Student: An alanine in a loop of the alkaline proteinase inhibitor from Photorhabdus laumondii subsp. laumondii sits where this nanobody's CDR2 and CDR3 meet. The inhibitor is our target.

Its sequence: SSLVLPHASELKGVWQLSDKHQQCDVLLTDHPLPEGSIWSLNGDNDCLAYMFGEVPAGWRPTPDGLTITDEQGSGLAFFAHEPDGWFARFADGRELMIKPNKTSKKNE

The starting nanobody: EVQLVESGGRLVRTGGSLRLSCAASGFTVLTVTVGWFRQAPGKEREVVAAIARGTDKTWHADSVKGRFTISRDNAKNTVYLQMNSLKPEDTAVYYCAAQKGLSVAEELYDYWGQGTQVTVSS

Folding the sequences together gives this model.
């Protein structure tokens, strides 16, 4: 029985990524990347590079959270799922939050 | 070969000071985020401090703020943890670890040292 680890299809969608100064929308897709066990993401490259120190390419669900990765699957940030949100604490002193920002159906 | 080697752990008295070293080989410490972790007997390993890749910006856990300071010497390819005002609660095996990302979360560290024991006696 799968109890704790969600599939990418459960977390995919538009998310809002933020720190104290900026917000970025990021689309977590369920389209796999060639390096296996990671899925593609899309967003504003300048905004994402500001957040992560480089432009991320992928993501994966992980127990207790989700991980943003480069194209090869190396972790750039881990967002822990806590009762009051999803948070990543960075070595440069920043704290990032990510939350689902489900796009209303406006232009299908 | 990528390698991290901690040194400097020993027995010290409460209130004492100690500096740990984390010497890196096979990569340049400026290009990675380095963290210091500790694990006390019967407890989960926890991050105590980190220094961000490419900058001198740092992060310290609340339990050690004001007492511990992480630093990096690029010429020696070494990261340090200066520990002051040591308490018995600081007794643990201390590990340095490296990652390419910025998060302090243990899950993202790909390379780990073997650990060095710090024991703080009353």
């Amino acid at each position: 029985s799968s109890l704790v680890l969600p599939h990418a299809s459960e977390l995919k969608g538009v998310w809002q990524l933020s720190d104290k100064h900026q917000q970025c929308d990021v689309l977590l897709t369920d389209h796999p990347l060639p390096e296996g066990s990671i899925w593609s993401l899309n967003g504003d490259n300048d905004c994402l590079a500001y957040m992560f120190g480089e432009v991320p390419a992928g993501w994966r669900p992980t127990p207790d959270g989700l991980t943003i990765t480069d194209e090869q699957g190396s972790g750039l940030a881990f967002f822990a799922h806590e009762p009051d949100g999803w948070f990543a604490r960075f070595a440069d002193g920043r704290e990032l939050m990510i939350k689902p920002n489900k796009t209303s159906k406006k232009n299908e | 070969e990528v390698q991290l080697v901690e040194s400097g752990g020993r027995l010290v008295r409460t209130g004492g000071s100690l500096r740990l070293s984390c010497a890196a080989s096979g990569f340049t410490v400026l290009t990675v985020t380095v963290g210091w972790f500790r694990q006390a007997p019967g407890k989960e390993r926890e991050v105590v401090a980190a220094i961000a890749r490419g900058t001198d910006k740092t992060w310290h856990a609340d339990s050690v703020k004001g007492r511990f300071t992480i630093s990096r010497d690029n010429a020696k390819n070494t990261v340090y943890l200066q520990m002051n005002s040591l308490k018995p609660e600081d007794t643990a095996v201390y590990y340095c670890a490296a990652q390419k990302g910025l998060s302090v979360a243990e899950e993202l560290y790909d390379y780990w040292g073997q650990g060095t024991q710090v024991t703080v006696s009353s």

Tutor: That is target Ala91, with each chain numbered sequentially rather than by an antibody scheme. The site also includes hydrophobic Phe52, Phe78 and Phe90, and acidic Glu54, Asp64, Asp70 and Asp92. All structures and binding effects here are computed, not measured.

Student: Gln99 in CDR3 has no steady target contact. Is Gln99 to His predicted to gain binding?

Tutor: Yes, slightly, and it becomes the reference, the best design so far, on which we build. His99 grazes target Gly75 and Leu76, while binder Ser103 gains a backbone hydrogen bond to Leu76. The benefit may come from settling the loop.

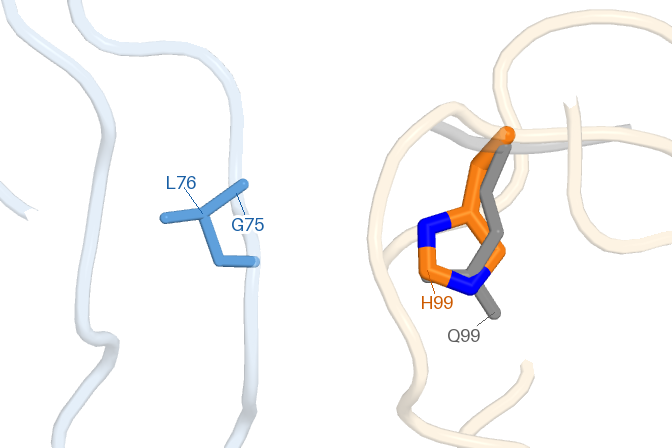
Gln99 to His near target Gly75 and Leu76, with the old side chain gray, the new one orange and target residues blue. Here and below, any dashes link polar atoms that lie close in one sampled model; only those that persist from model to model count as bonds in the text.

Student: Thr55 in CDR2 also lacks a steady contact. Tighter or looser after Thr55 to Ser?

Tutor: Neither, really, in the prediction, so the reference stays. Ser55 finds no partner either. Binder Arg53 gains contact with target Gly53, and binder Lys100 loses its salt bridges and packing, at no clear net cost.

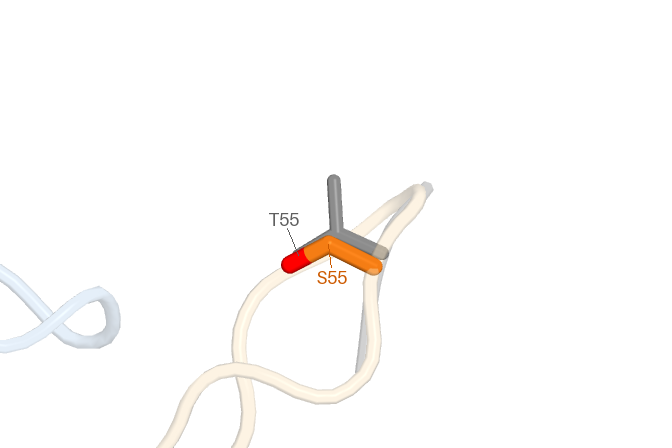
Thr55 to Ser, with no target residue close enough to draw.

Student: Lys57 in CDR2 rests against target Asp92. Is Lys57 to Gly an improvement or a regression?

Tutor: A predicted regression. Gly57 only brushes target Ala91 and Asp92. Binder Thr58 gains a backbone bond to Ala91, but binder Trp59 leaves target Arg89, and binder Lys100 leaves target Glu54 and Leu76. Those losses might contribute, though the cause is uncertain.

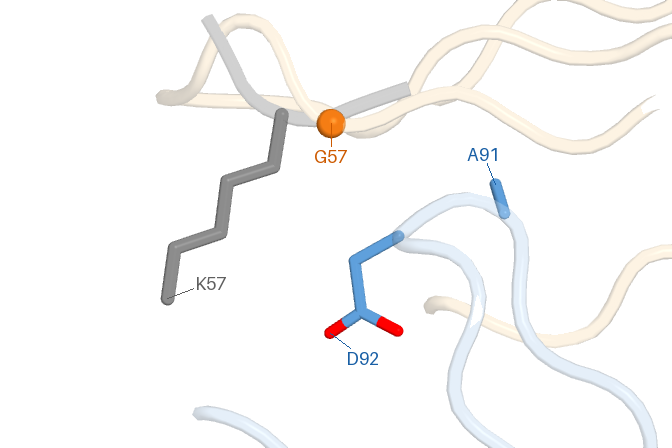
Lys57 to Gly beside target Ala91 and Asp92.

Student: Ser103 in CDR3 touches target Ala77 and Phe90, and its backbone bonds to Leu76. Does Ser103 to Asp count as a gain of binding?

Tutor: Yes, it gains predicted binding and joins His99 in the reference. Asp103 keeps the packing and hydrogen-bonds to the backbone of target Phe78, although binder positions 102 and 103 lose their backbone bonds to Leu76. A carboxylate is a good acceptor for a backbone NH, which probably explains the gain.

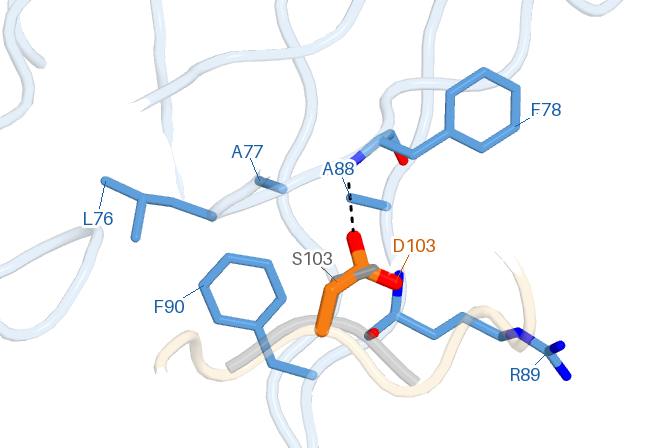
Ser103 to Asp among target Leu76, Ala77, Phe78 and Phe90.

Student: Leu102 in CDR3 lies against target Phe52 and Phe90, with a backbone bond to Ala91. Tighter or looser after Leu102 to Phe?

Tutor: Much looser, as modelled. Phe102 keeps those contacts, but binder Ala50 loses its packing and Trp59 its backbone bond at target Ala91, and binder Arg53 loses its salt bridge. The bigger ring may push CDR2 out of place.

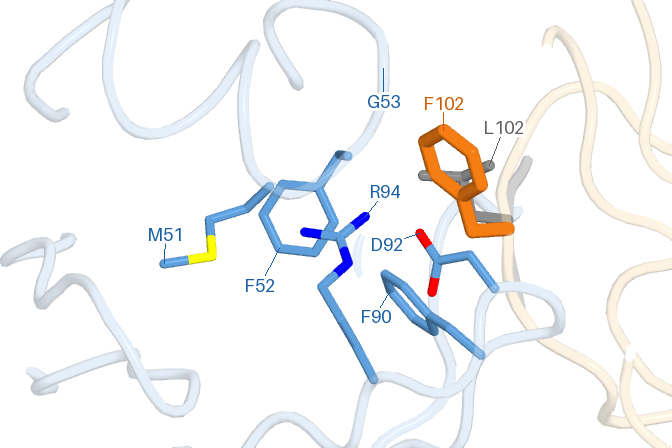
Leu102 to Phe near target Phe52 and Phe90.

Student: That Arg53 salt bridge links CDR2 to target Glu54. Does Arg53 to Tyr improve on the reference or fall behind?

Tutor: Neither; its predicted binding is on par, and Arg53 stays. Tyr53 hydrogen-bonds to the backbone of target Gly53, while binder Leu102 leaves target Phe52. The new bond may offset the lost bridge.

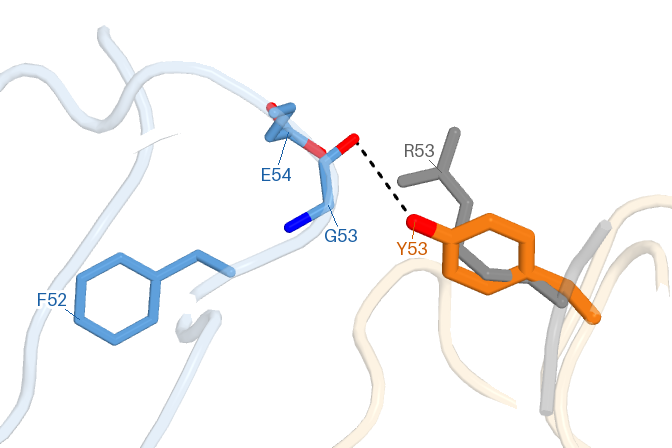
Arg53 to Tyr beside target Phe52, Gly53 and Glu54.

Student: Ala52 in CDR2 touches target Ala91 and Asp92. Should Ala52 to Trp be considered a gain-of-binding mutant?

Tutor: No, predicted binding falls sharply, and the nanobody has no reliable placement. There is probably no room for an indole against that target loop.

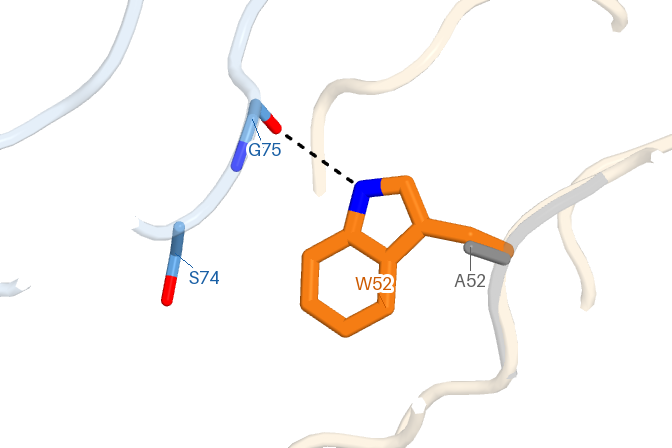
Ala52 to Trp, with the old binder laid onto the new pose, near target Ser74 and Gly75.

Student: Binder Asp103 contacts target Ala77 and Phe90 and bonds to the Phe78 backbone. Tighter or looser after Asp103 to Ala?

Tutor: Far looser, by prediction. Of those partners, Ala103 retains only Phe90. A methyl group cannot accept a hydrogen bond, which supports the idea that aspartate's bond matters.

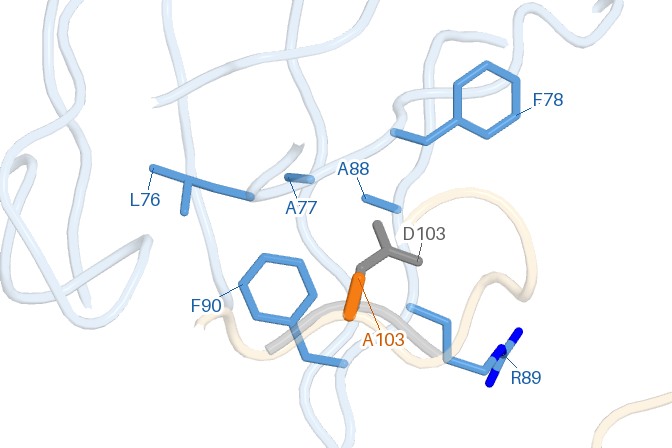
Asp103 to Ala among target Ala77, Phe78 and Phe90.

Student: Back to binder Lys57, against target Asp92. Is Lys57 to His an improvement or a regression?

Tutor: A slight predicted regression. His57 still touches Asp92, but binder Trp59 and Leu102 lose target Arg89 and Phe52, respectively. The contacts offer no firm explanation.

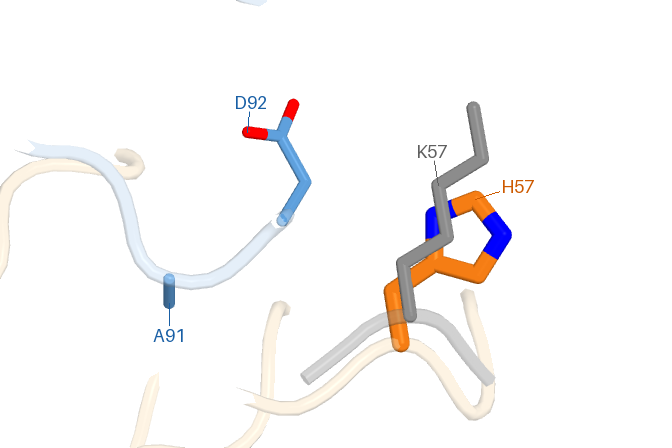
Lys57 to His beside target Ala91 and Asp92.

Student: Thr33 in CDR1 just reaches target Ala91. Does Thr33 to Trp gain binding?

Tutor: No, the computed loss is large, and no trustworthy arrangement of the complex emerges. Threonine's light contact apparently does not mean there is space for a large ring.

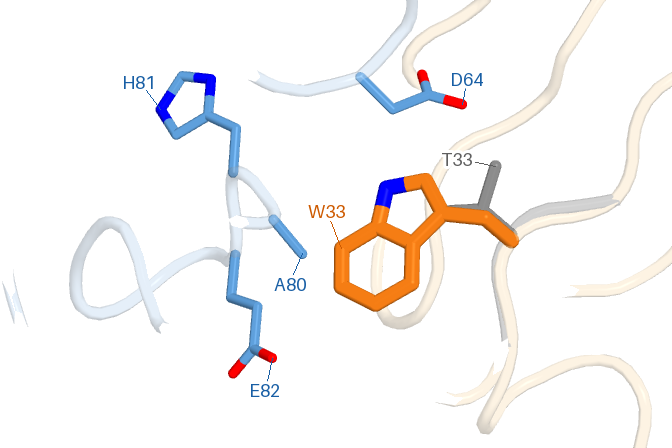
Thr33 to Trp, with the old binder laid onto the new pose, near target Asp64, Ala80, His81 and Glu82.

Student: Ala50 in CDR2 sits against target Ala91. Tighter or looser after Ala50 to Tyr?

Tutor: Much looser in the prediction. Tyr50 still touches Ala91, but binder Trp59 loses its backbone bond there and its contact with target Arg89, while binder Ala52 leaves target Asp92. Tyrosine likely wedges the surfaces apart.

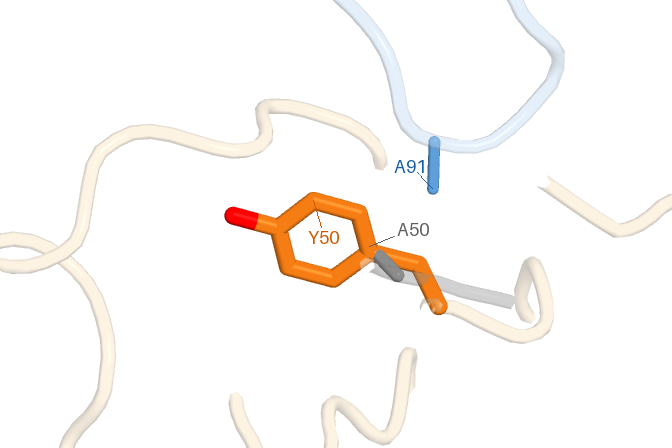
Ala50 to Tyr beside target Ala91.

Student: Leu108 in CDR3 covers target Gly75, Ala77 and Phe78. Is Leu108 to Tyr a step forward or back?

Tutor: A large step back in predicted binding. Tyr108 keeps only Phe78, and despite new contacts elsewhere, binder Ala50 and Trp59 lose packing. A flat ring seems to fit this patch less well than branched leucine.

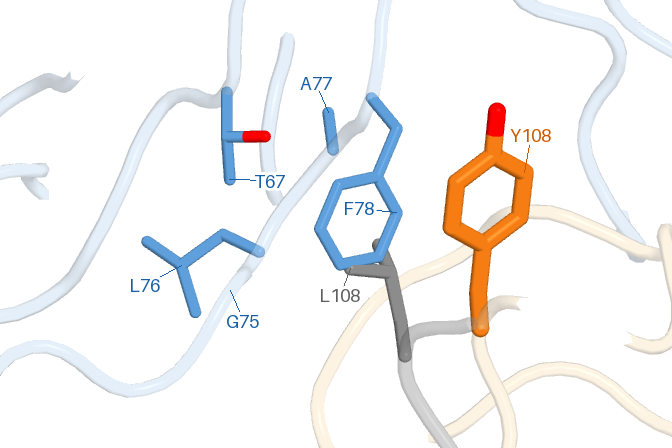
Leu108 to Tyr near target Gly75, Ala77 and Phe78.

Student: Binder Leu102 still lies against target Phe52 and Phe90. Is Leu102 to Met a gain-of-binding mutation?

Tutor: No, it loses predicted binding. Met102 keeps Phe90 and the Ala91 bond and adds a backbone bond to target Leu76, but trades Phe52 for target Asp92. Taken with the phenylalanine mutant, this suggests that shape matters as well as hydrophobicity.

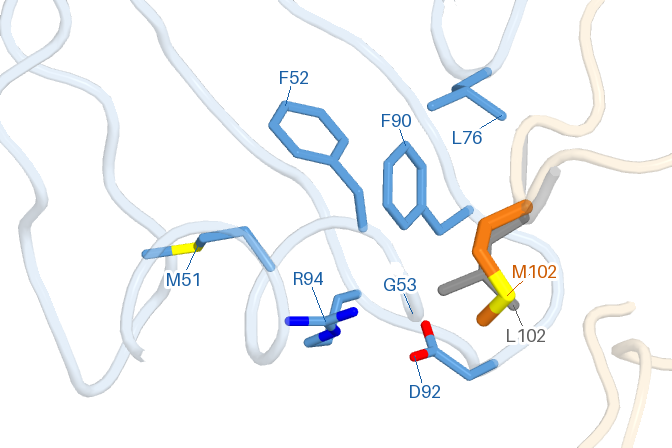
Leu102 to Met among target Phe52, Leu76, Phe90 and Asp92.

Student: Binder Lys57 still touches target Asp92, but the reference now carries Asp103. Tighter or looser after Lys57 to Gly this time?

Tutor: Neither, really, as computed, and Lys57 stays. Again Gly57 skims target Ala91 and Asp92, binder Thr58 gains its bond and Trp59 leaves target Arg89. Binder Lys100 now keeps its contacts, but it lost them harmlessly in the Ser55 mutant, so the difference may reflect the changed background or variation between predictions.

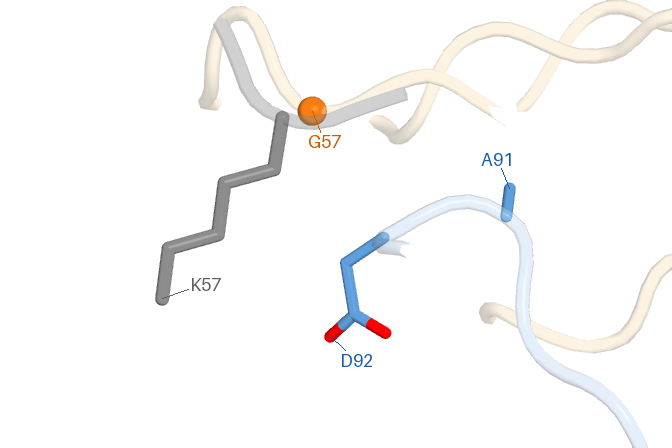
Lys57 to Gly near target Ala91 and Asp92.

Student: Binder Thr55 still has no steady partner. On this reference, is Thr55 to Ser an improvement or a regression?

Tutor: Neither; predicted binding is again on par, so Thr55 stays. Ser55 makes no lasting contact, probably why it matters little, although binder Trp59 and Leu102 lose some packing.

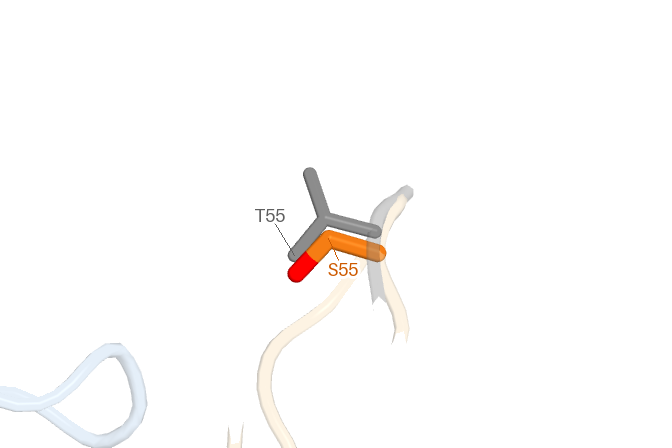
Thr55 to Ser, with no target residue near enough to show.

Student: Glu107 in CDR3 touches target Phe78 in the starting design but has no steady contact in the reference. Does Glu107 to Arg gain binding?

Tutor: Yes, it gains predicted binding and becomes the reference. Arg107 forms a salt bridge with target Asp64 and lies against Phe78. Reversing the charge likely turns repulsion into attraction, while the long side chain covers the ring.

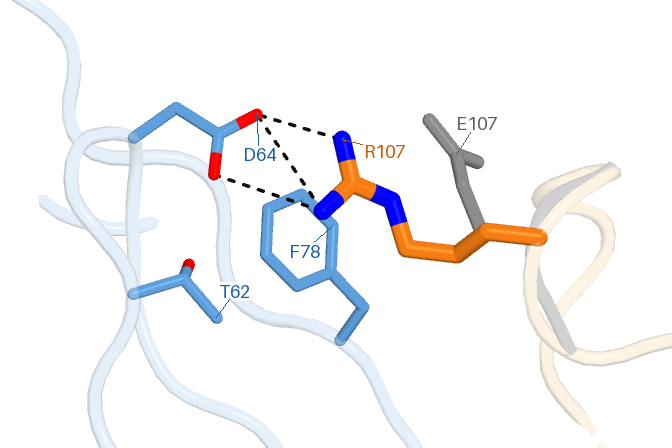
Glu107 to Arg near target Thr62, Asp64 and Phe78.

Student: Binder Ala52 remains against target Ala91 and Asp92. Tighter or looser after Ala52 to Phe?

Tutor: Far looser, by prediction, with no dependable binding orientation. As with tryptophan, the ring is probably too bulky.

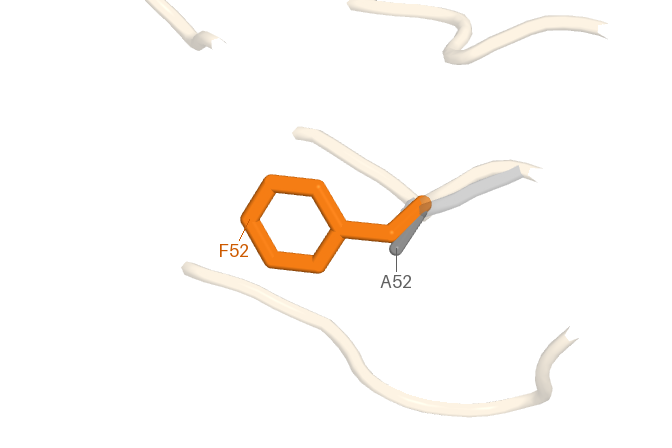
Ala52 to Phe, with the old binder laid onto the new pose and no target residue close enough to draw.

Student: Val104 in CDR3 touches target Arg89, Phe90 and Ala91, and pairs its backbone with Arg89. Is Val104 to Phe an improvement or a regression?

Tutor: A large predicted regression. The complex is too uncertain to assign contacts, but the ring plausibly keeps the backbones from pairing.

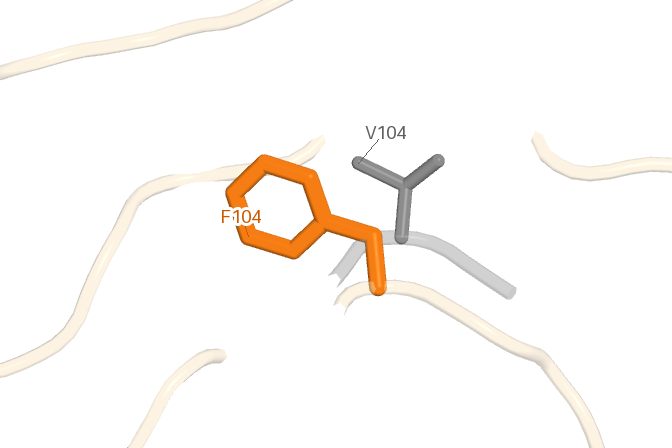
Val104 to Phe, with the old binder laid onto the new pose and no target residue near enough to show.

Student: Which design comes out best overall?

Tutor: The one carrying Gln99 to His, Ser103 to Asp and Glu107 to Arg. Its predicted binding is far better than the starting design's, and its interface is modelled with confidence.

Its sequence: EVQLVESGGRLVRTGGSLRLSCAASGFTVLTVTVGWFRQAPGKEREVVAAIARGTDKTWHADSVKGRFTISRDNAKNTVYLQMNSLKPEDTAVYYCAAHKGLDVAERLYDYWGQGTQVTVSS

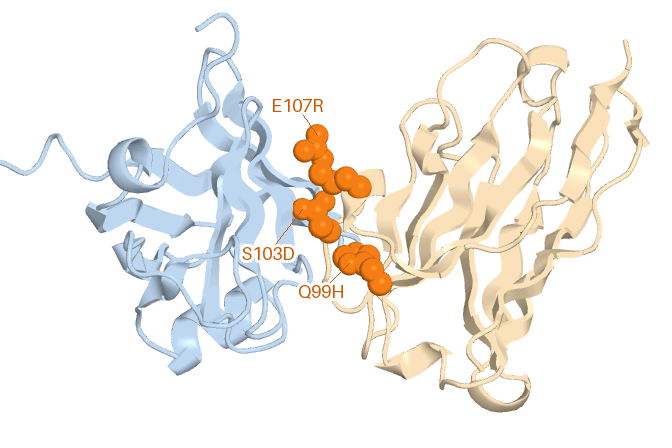
The final complex, with the target pale blue, the binder pale orange and side chains that differ from the start as orange spheres.

Student: So what does this target want from a binder?

Tutor: The predictions favor a CDR3 with branched aliphatic side chains on the target's hydrophobic surface: binder Leu102 against Phe52 and Phe90, Val104 along Arg89 to Ala91, and Leu108 over Gly75, Ala77 and Phe78. They also favor a hydrogen-bond acceptor, aspartate, at binder position 103 for the target's Phe78 backbone, and a long, positive arginine at 107 for target Asp64. Binder His99 helps slightly.

Around target Ala91, they favor keeping binder Thr33, Ala50 and Ala52 small, probably so that binder Trp59 can make its backbone bond. Binder Arg53 and Lys100 meet target Glu54, and Lys100 also Asp70, though these bridges appear less critical. Position 55 tolerates serine, and neither replacement improves on Lys57. What the predictions disfavor most is alanine at 103 and aromatic bulk at 33, 50, 52, 102, 104 or 108.